The target is a NifU family Fe-S cluster assembly protein of the SUF system, from Pseudomonadota: MSELRELYQEMILDHGRHPRNFGVLPHANYHKEGFNPLCGDKISLYLCEKAGVVEDVGFDGCGCAISMASASLMTEAIKGKTTQEAARLFTDFHVLVTGLPVEDMTRLGKLVVFSGVAAYPVRVKCAILAWHVLQALLKNDAATVSTE

The starting binder is a 126-residue nanobody: QVQLVESGGGLVQAGGSLRLSCAASGRTRNIPGIGWFRQAQGKEREFVATIFWVDNDTYYTNSVKGRFTISRDDATNTVYLQMNSLKPEDTAIYYCAALALEYNSDSGKGELTVYWGQGTQVTVSS

Here is the predicted structure of the unmutated complex.
């Protein structure tokens, strides 16, 4: 067993048990919910976006460790980024969790802990739920997001 | 290829400090960060600390939190582990590792590759 795989598992468990940016964001100007019907995961995302910059972000929800950890790490990664940078990060993350070649690993940072998810198609849906909610927020879609 | 060279190990009394260095060279553009691991005699290698390039974000194993600090010099591709308040149980060979996810065209998916340094001995006497 690789020591690296154990580290990644511990980071996922940490973020699932102690999610960062957890809770309703009272100054948010955008809010959207999503759910994964296969696992019952539910994520509410709150965004404070100003002039194309994600100034603050929070999330609430319940679900498996992977969906909670993915939302937690996503909120850390996109805070302070432009909406264009956040969209690019989603593209890279989606490539990572589906097992395809990632062009720039340095942009992913801690998100590389999800590299093993590609082997488990059900877990891919858990990992991408929060990111699909983010994408819908950035497009200003009205409907509740569901993973495929 | 990524090459990693550790330095800064040695003998120190309990309560003392050491600073380890990990100099990275070669194809470092595709690694998201560098971590420190250690192996005490007769034990499995264990995680100590890691730093990620994005935001210089850090993560530590519980037994070293508050005593060890990992940092990076962005200009020189060098990662440091400042070890304070050392205890005899910190005695180990310390390795740095470069964490890389590389696409394997044969399997059609990204595969994890870990590049290890040679190790540097840290001995903490009581």
């Amino acid at each position: 067993m690789s020591e690296l795989r154990e580290l990644y598992q511990e980071m996922i468990l940490d973020h699932g048990r102690h999610p960062r940016n957890f809770g309703v964001l009272p100054h948010a100007n955008y809010h959207k919910e999503g759910f994964n019907p296969l696992c019952g995961d539910k994520i509410s995302l709150y965004l404070c976006e100003k002039a194309g910059v994600v100034e603050d972000v929070g999330f609430d929800g319940c679900g498996c460790a992977i969906s909670m950890a993915s939302a937690s790490l996503m909120t850390e990664a996109i805070k302070g980024k432009t909406t264009q940078e956040a969209a690019r990060l989603f593209t890279d993350f989606h490539v990572l969790v589906t097992g395809l070649p990632v062009e720039d690993m340095t942009r992913l940072g801690k998100l590389v802990v999800f590299s093993g998810v590609a082997a488990y198609p059900v877990r891919v849906k858990c990992a991408i739920l929060a990111w699909h909610v983010l994408q819908a927020l950035l497009k200003n879609d009205a409907a509740t997001v569901s993973t495929e | 290829q990524v090459q990693l060279v550790e330095s800064g190990g040695g003998l120190v009394q309990a309560g003392g400090s050491l600073r380890l260095s990990c100099a990275a060279s070669g194809r470092t553009r595709n690694i998201p960060g560098i971590g420190w691991f250690r192996q005490a005699q007769g034990k499995e290698r264990e995680f100590v600390a890691t730093i990620f390039w994005v935001d210089n974000d850090t993560y530590y194993t519980n037994s070293v939190k508050g005593r060890f600090t990992i940092s990076r010099d962005d200009a020189t591709n060098t990662v440091y582990l400042q070890m304070n308040s050392l205890k005899p149980e910190d005695t180990a060979i310390y390795y740095c590792a470069a964490l890389a996810l590389e696409y394997n065209s044969d399997s059609g998916k990204g595969e994890l590759t870990v590049y290890w340094g040679q190790g540097t001995q840290v001995t903490v006497s009581s």

The site combines a helix near the target's N terminus, bearing Leu4, Arg5, Leu7, Tyr8 and Met11, with a mostly looped stretch from Leu96 to Ser115. Numbering is sequential along each chain and follows no antibody scheme. Every structure and every effect on binding here is computed from a predicted interface, not measured.

The starting design, our first running best, has no reliable placement on the target. The first mutant, Y59R in CDR2, is predicted to be looser. It too lacks a settled pose, so contacts cannot explain the loss.

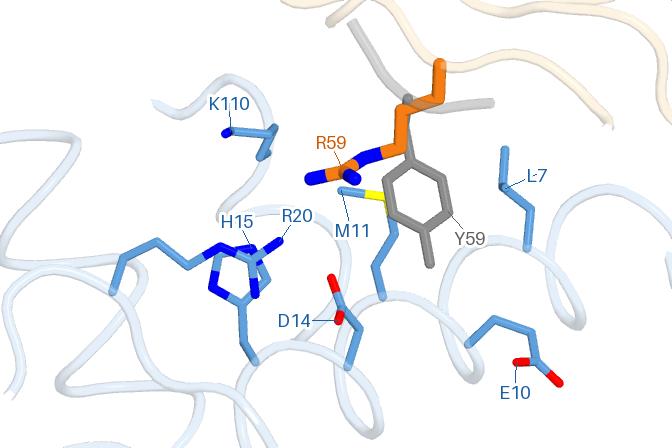
Y59R, with the old side chain gray, the new one orange, and target residues including Glu10, Met11 and Asp14 blue. Throughout, dashed lines are the polar contacts of just the one model drawn; the discussion ignores those that don't recur across predictions.

D57W seems to hurt predicted binding. Trading a CDR2 carboxylate for an indole leaves the placement uncertain.

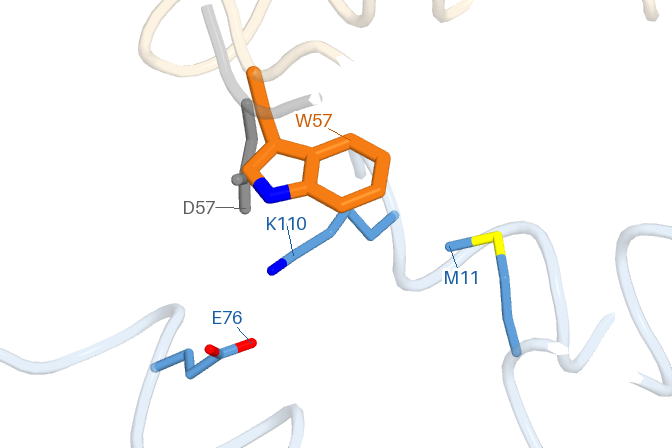
D57W with target Met11, Glu76 and Lys110.

As a result of F52L+Y59W+G110E, computed affinity is lost. Two CDR2 side chains change size and CDR3 gains a charge, with no dependable interface to interpret.

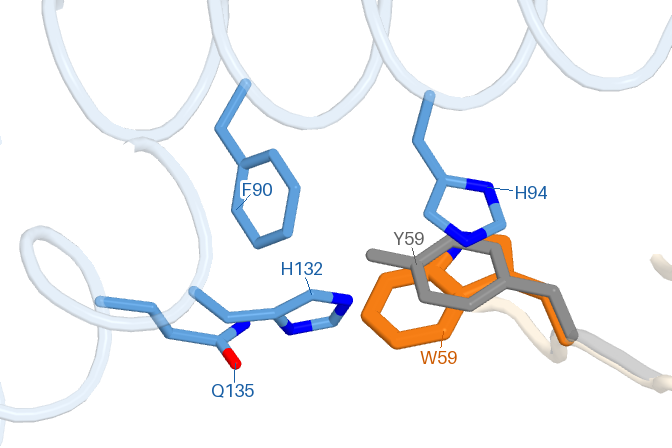
Y59W with target Phe90, His94, His132 and Gln135.

With Y59H+G108T+L112M, the modelled binder appears to hold less tightly. These CDR2 and CDR3 edits also leave the pose unresolved.

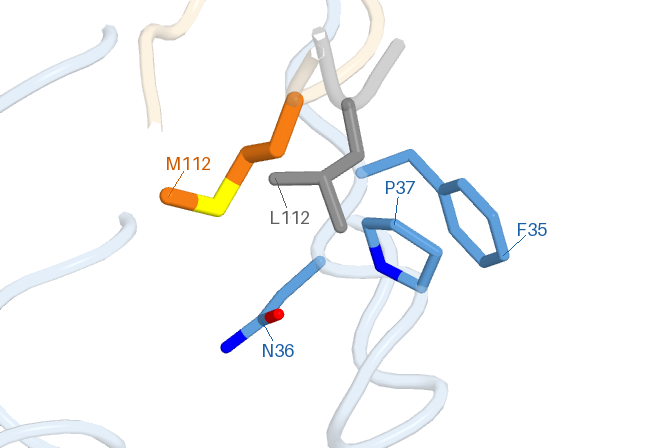
L112M with target Phe35, Asn36 and Pro37.

Relative to the running best, F52Y is expected to bind worse. Adding a hydroxyl to this CDR2 ring does not settle the nanobody anywhere.

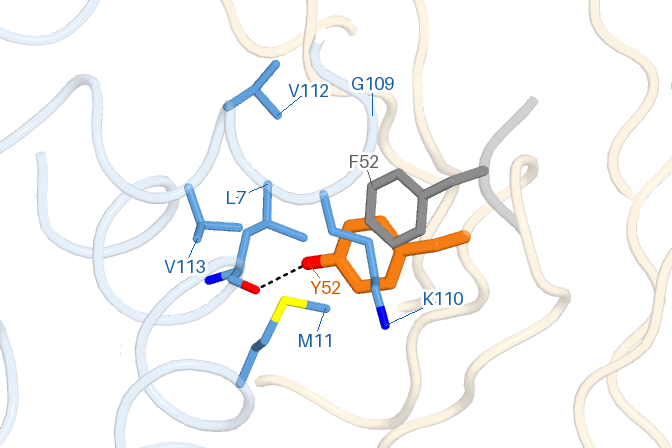
F52Y with target Met11, Lys110 and Val112.

T50I+F52Y+Y59V comes out looser in the prediction. Flanking that tyrosine with branched hydrophobic residues still gives no trustworthy contacts, so the starting design stands.

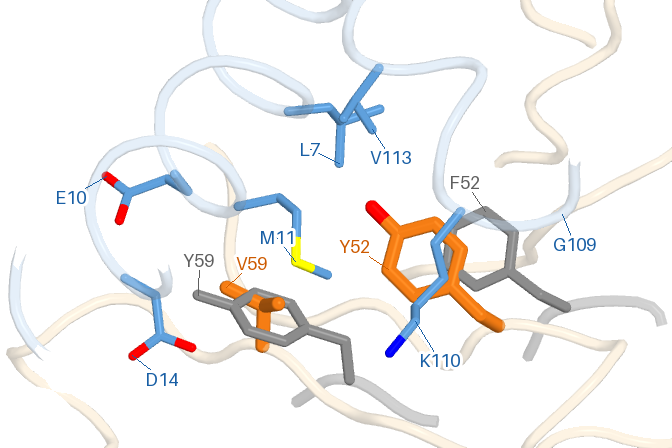
F52Y+Y59V with target Leu7, Glu10, Met11 and Lys110.

N30S+F52W+A100S seems to help predicted binding greatly and becomes the running best. The nanobody now docks convincingly, with its Trp52 against target Met11, Lys110, Val112 and Val113. Its Ser30 in CDR1 and Ser100 in CDR3 only graze target Thr106 and Met105, respectively. A broad indole plausibly suits these nonpolar side chains and the lysine's aliphatic stem, but the edits arrive together and none can take sole credit.

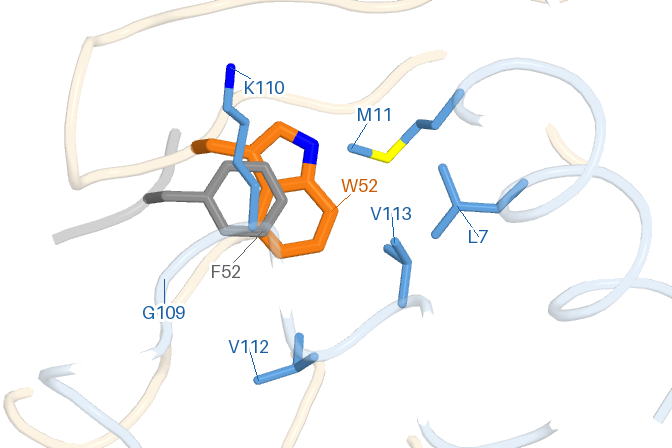
F52W with target Met11, Lys110, Val112 and Val113.

S30Y+W52D+V54A costs predicted affinity. Binder Asp52 forms a salt bridge and a hydrogen bond with target Lys110, but gives up the indole's packing on the methionine and valines. The pose shifts, with binder Tyr30 against target Met105, and binder Ala54 against target Thr106 and Arg107. The new contacts probably fail to repay the lost hydrophobic burial.

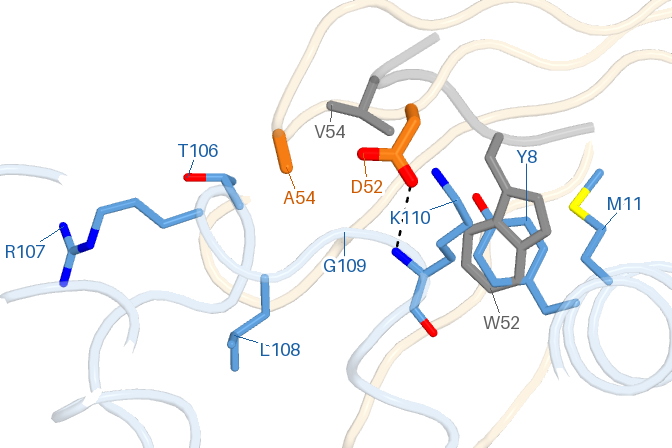
W52D+V54A with target Thr106, Arg107, Gly109 and Lys110.

With Y103R+G108L+L112F, all in CDR3, the binder is predicted to hold about as tightly, and the edits are not kept. Binder residue 103 trades packing on target Pro101 for hydrogen bonds to the target backbone at Leu96 and Leu100. Binder residue 112 leaves target Leu4, Tyr8 and Val112 for Ser115, while the new leucine finds no steady partner. Gains and losses may simply cancel.

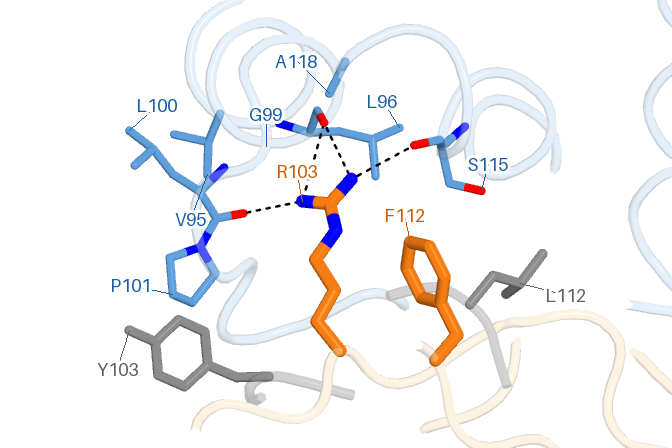
Y103R+L112F with target Leu96, Leu100, Pro101 and Ser115.

Against the running best, V54L+D57L+L112Y is expected to bind far worse. Removing binder Asp57 relieves a close approach to target Glu76, but sacrifices a salt bridge to target Lys110. In a shifted pose, binder Tyr112 meets target Arg5 instead of the hydrophobic patch that the leucine covered. Either loss could matter.

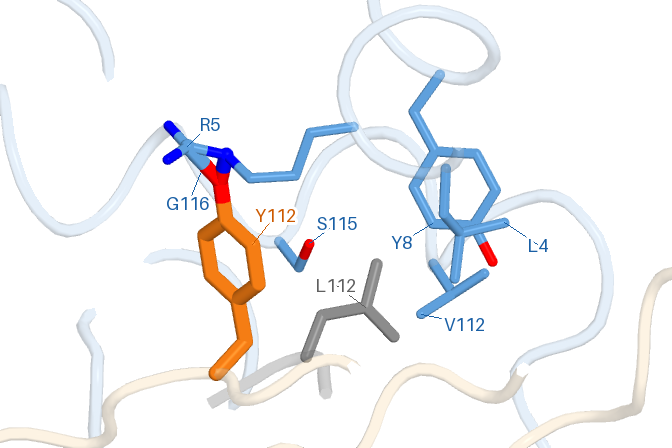
L112Y with target Leu4, Arg5, Tyr8 and Val112.

W52F+G110E+L112M is predicted to be far looser. The defined pose disappears, taking with it the indole packing and the backbone hydrogen bond between binder Gly110 and target Gly99. That fits a need for tryptophan at binder position 52, although the CDR3 edits may share the blame.

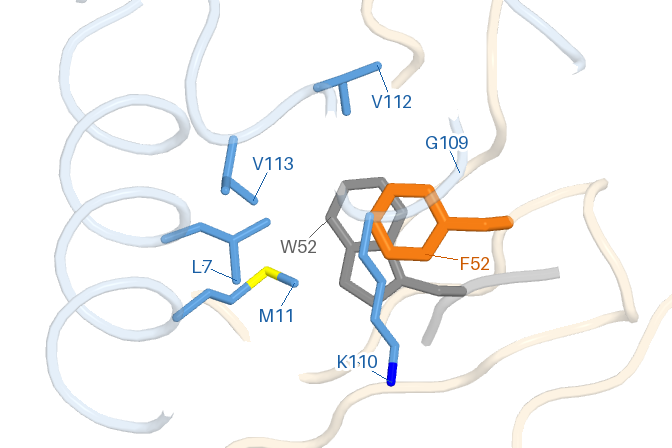
W52F with target Met11, Lys110, Val112 and Val113.

W52Q+V54N+K109Y seems to hurt computed binding badly, and the placement again becomes uncertain. Binder Trp52 and Val54 both lay against target Lys110, and binder Lys109 against target Gly99. Polar amides are probably poor substitutes for that CDR2 packing.

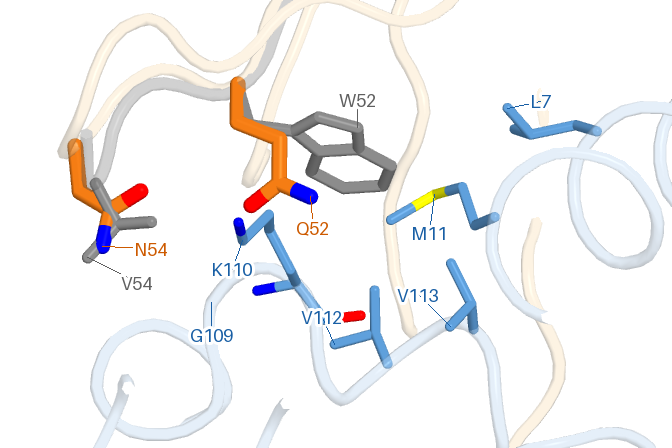
W52Q+V54N with target Met11, Gly109 and Lys110.

As a result of L99M+L101E+L112M, much predicted affinity is lost. Binder Leu101 sat among target Leu96, Val102 and Met105, whereas glutamate keeps only the methionine contact, likely because a charge suits that greasy patch poorly. Binder Met99 gains packing on target Leu4, but binder Met112 loses the leucine's contacts and merely brushes target Met1.

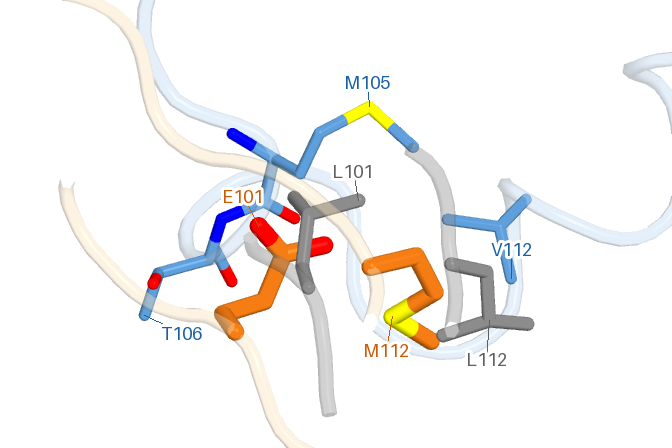
L101E+L112M with target Met105, Thr106 and Val112.

With G110P, the modelled binder appears to hold more tightly, and the edit is carried forward. The CDR3 glycine's backbone hydrogen bond to target Gly99 gives way to proline packing on target Leu96 and Gly99. Binder Leu112 also gains a backbone hydrogen bond to target Ser115. The ring adds nonpolar surface and may stiffen the loop in a useful shape.

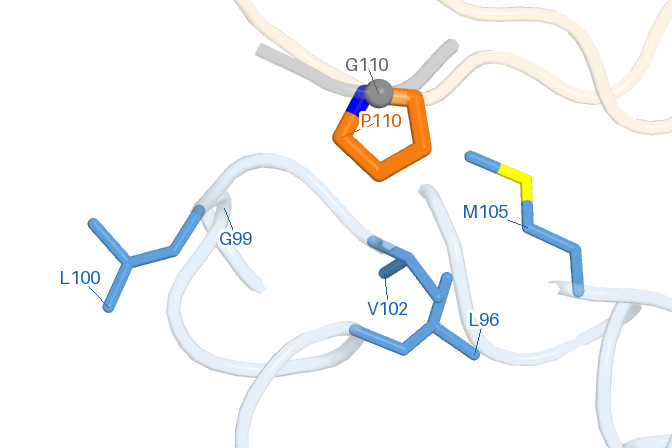
G110P with target Leu96, Gly99 and Leu100.

Relative to this new running best, V114D is expected to bind about the same and is not kept. The valine, late in CDR3, rested on target Met1 and Leu4. Aspartate instead makes a hydrogen bond to target Ser2 and a salt bridge to target Arg5 as the pose shifts, apparently an even trade.

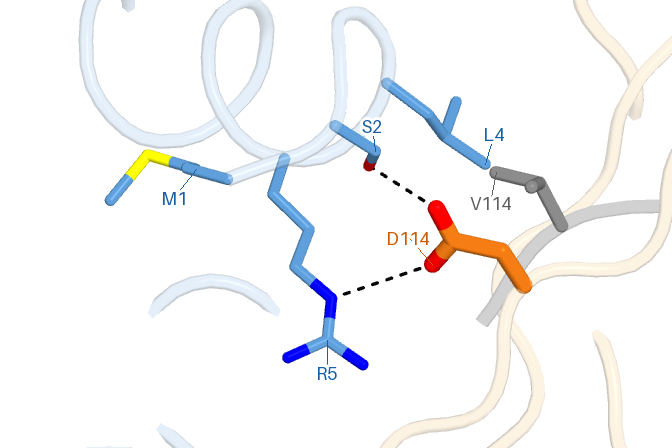
V114D with target Met1, Ser2, Leu4 and Arg5.

Y59M+E102D+V114D comes out tighter in the prediction and becomes the running best. Binder Tyr59 touched target Glu10, Met11, Asp14 and His15, while methionine keeps only Met11. Binder Asp114 repeats its polar contacts, and binder Asp102 has no steady partner where glutamate grazed target Met105. The pose shifts, letting binder Arg29 pair with target Asp104 and bond to the backbone of target Met105. Since V114D alone changed little, the gain presumably needs one or both companions, though their own contacts do not explain it.

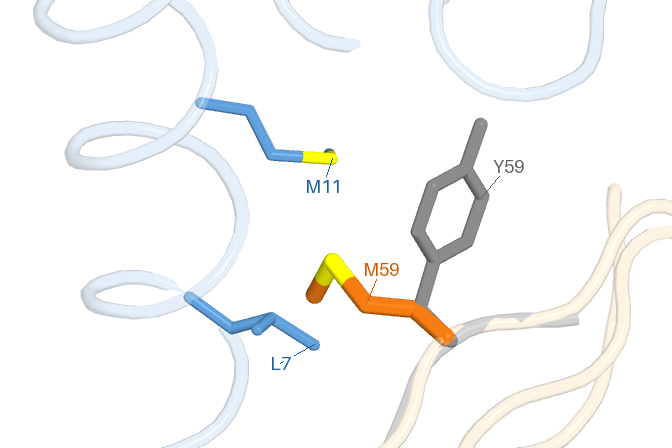
Y59M with target Leu7 and Met11.

W52Y+D55Y+L112F seems to hurt predicted binding severely, leaving no reliable pose. Binder Trp52 had hydrogen-bonded to target Tyr8 while packing against it, Met11, Gly109 and Lys110. Binder Asp55 had paired with target Lys81, and binder Leu112 had a backbone hydrogen bond to target Arg5. The smaller ring at 52 and the lost charge are plausible causes, but the edits cannot be separated.

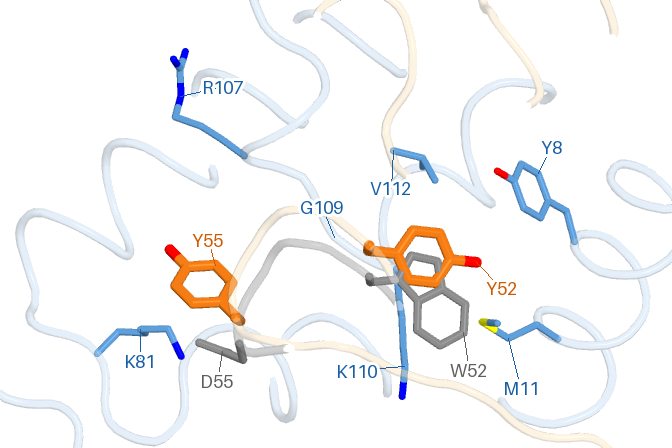
W52Y+D55Y with target Tyr8, Met11, Lys81 and Lys110.

The best design overall carries N30S+F52W+Y59M+A100S+E102D+G110P+V114D. It has a confidently modelled interface and is predicted to bind far better than the start: QVQLVESGGGLVQAGGSLRLSCAASGRTRSIPGIGWFRQAQGKEREFVATIWWVDNDTMYTNSVKGRFTISRDDATNTVYLQMNSLKPEDTAIYYCAALSLDYNSDSGKPELTDYWGQGTQVTVSS

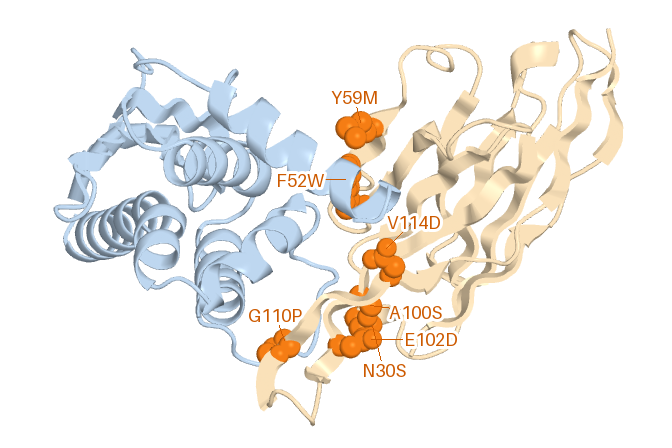
The whole final complex, target pale blue and binder pale orange, with side chains that differ from the start as orange spheres.

For this target, the predictions favor a hydrophobic center built around tryptophan at binder position 52, spanning target Tyr8, Met11, Gly109 and Lys110. In CDR3 they favor proline at 110 against the target loop around Gly99, the only gain traced to a single edit. The preferred design also sets binder Leu101 on target Val102 and Met105, and covers the target's N-terminal helix with binder Met59, Leu99 and the framework aromatics Phe37, Phe47 and Trp116.

Around that center, the predictions favor complementary charges: binder Asp55, Asp57 and Asp114 face target Lys81, Lys110 and Arg5, while binder Arg29 and Arg45 face target Asp104 and Glu3. They argue against replacing the binder's Trp52, putting a charge at 101, or removing its CDR2 aspartates, and no mutant that replaces its Leu112 improves. Each of those cautions is an inference from mutants carrying several edits at once.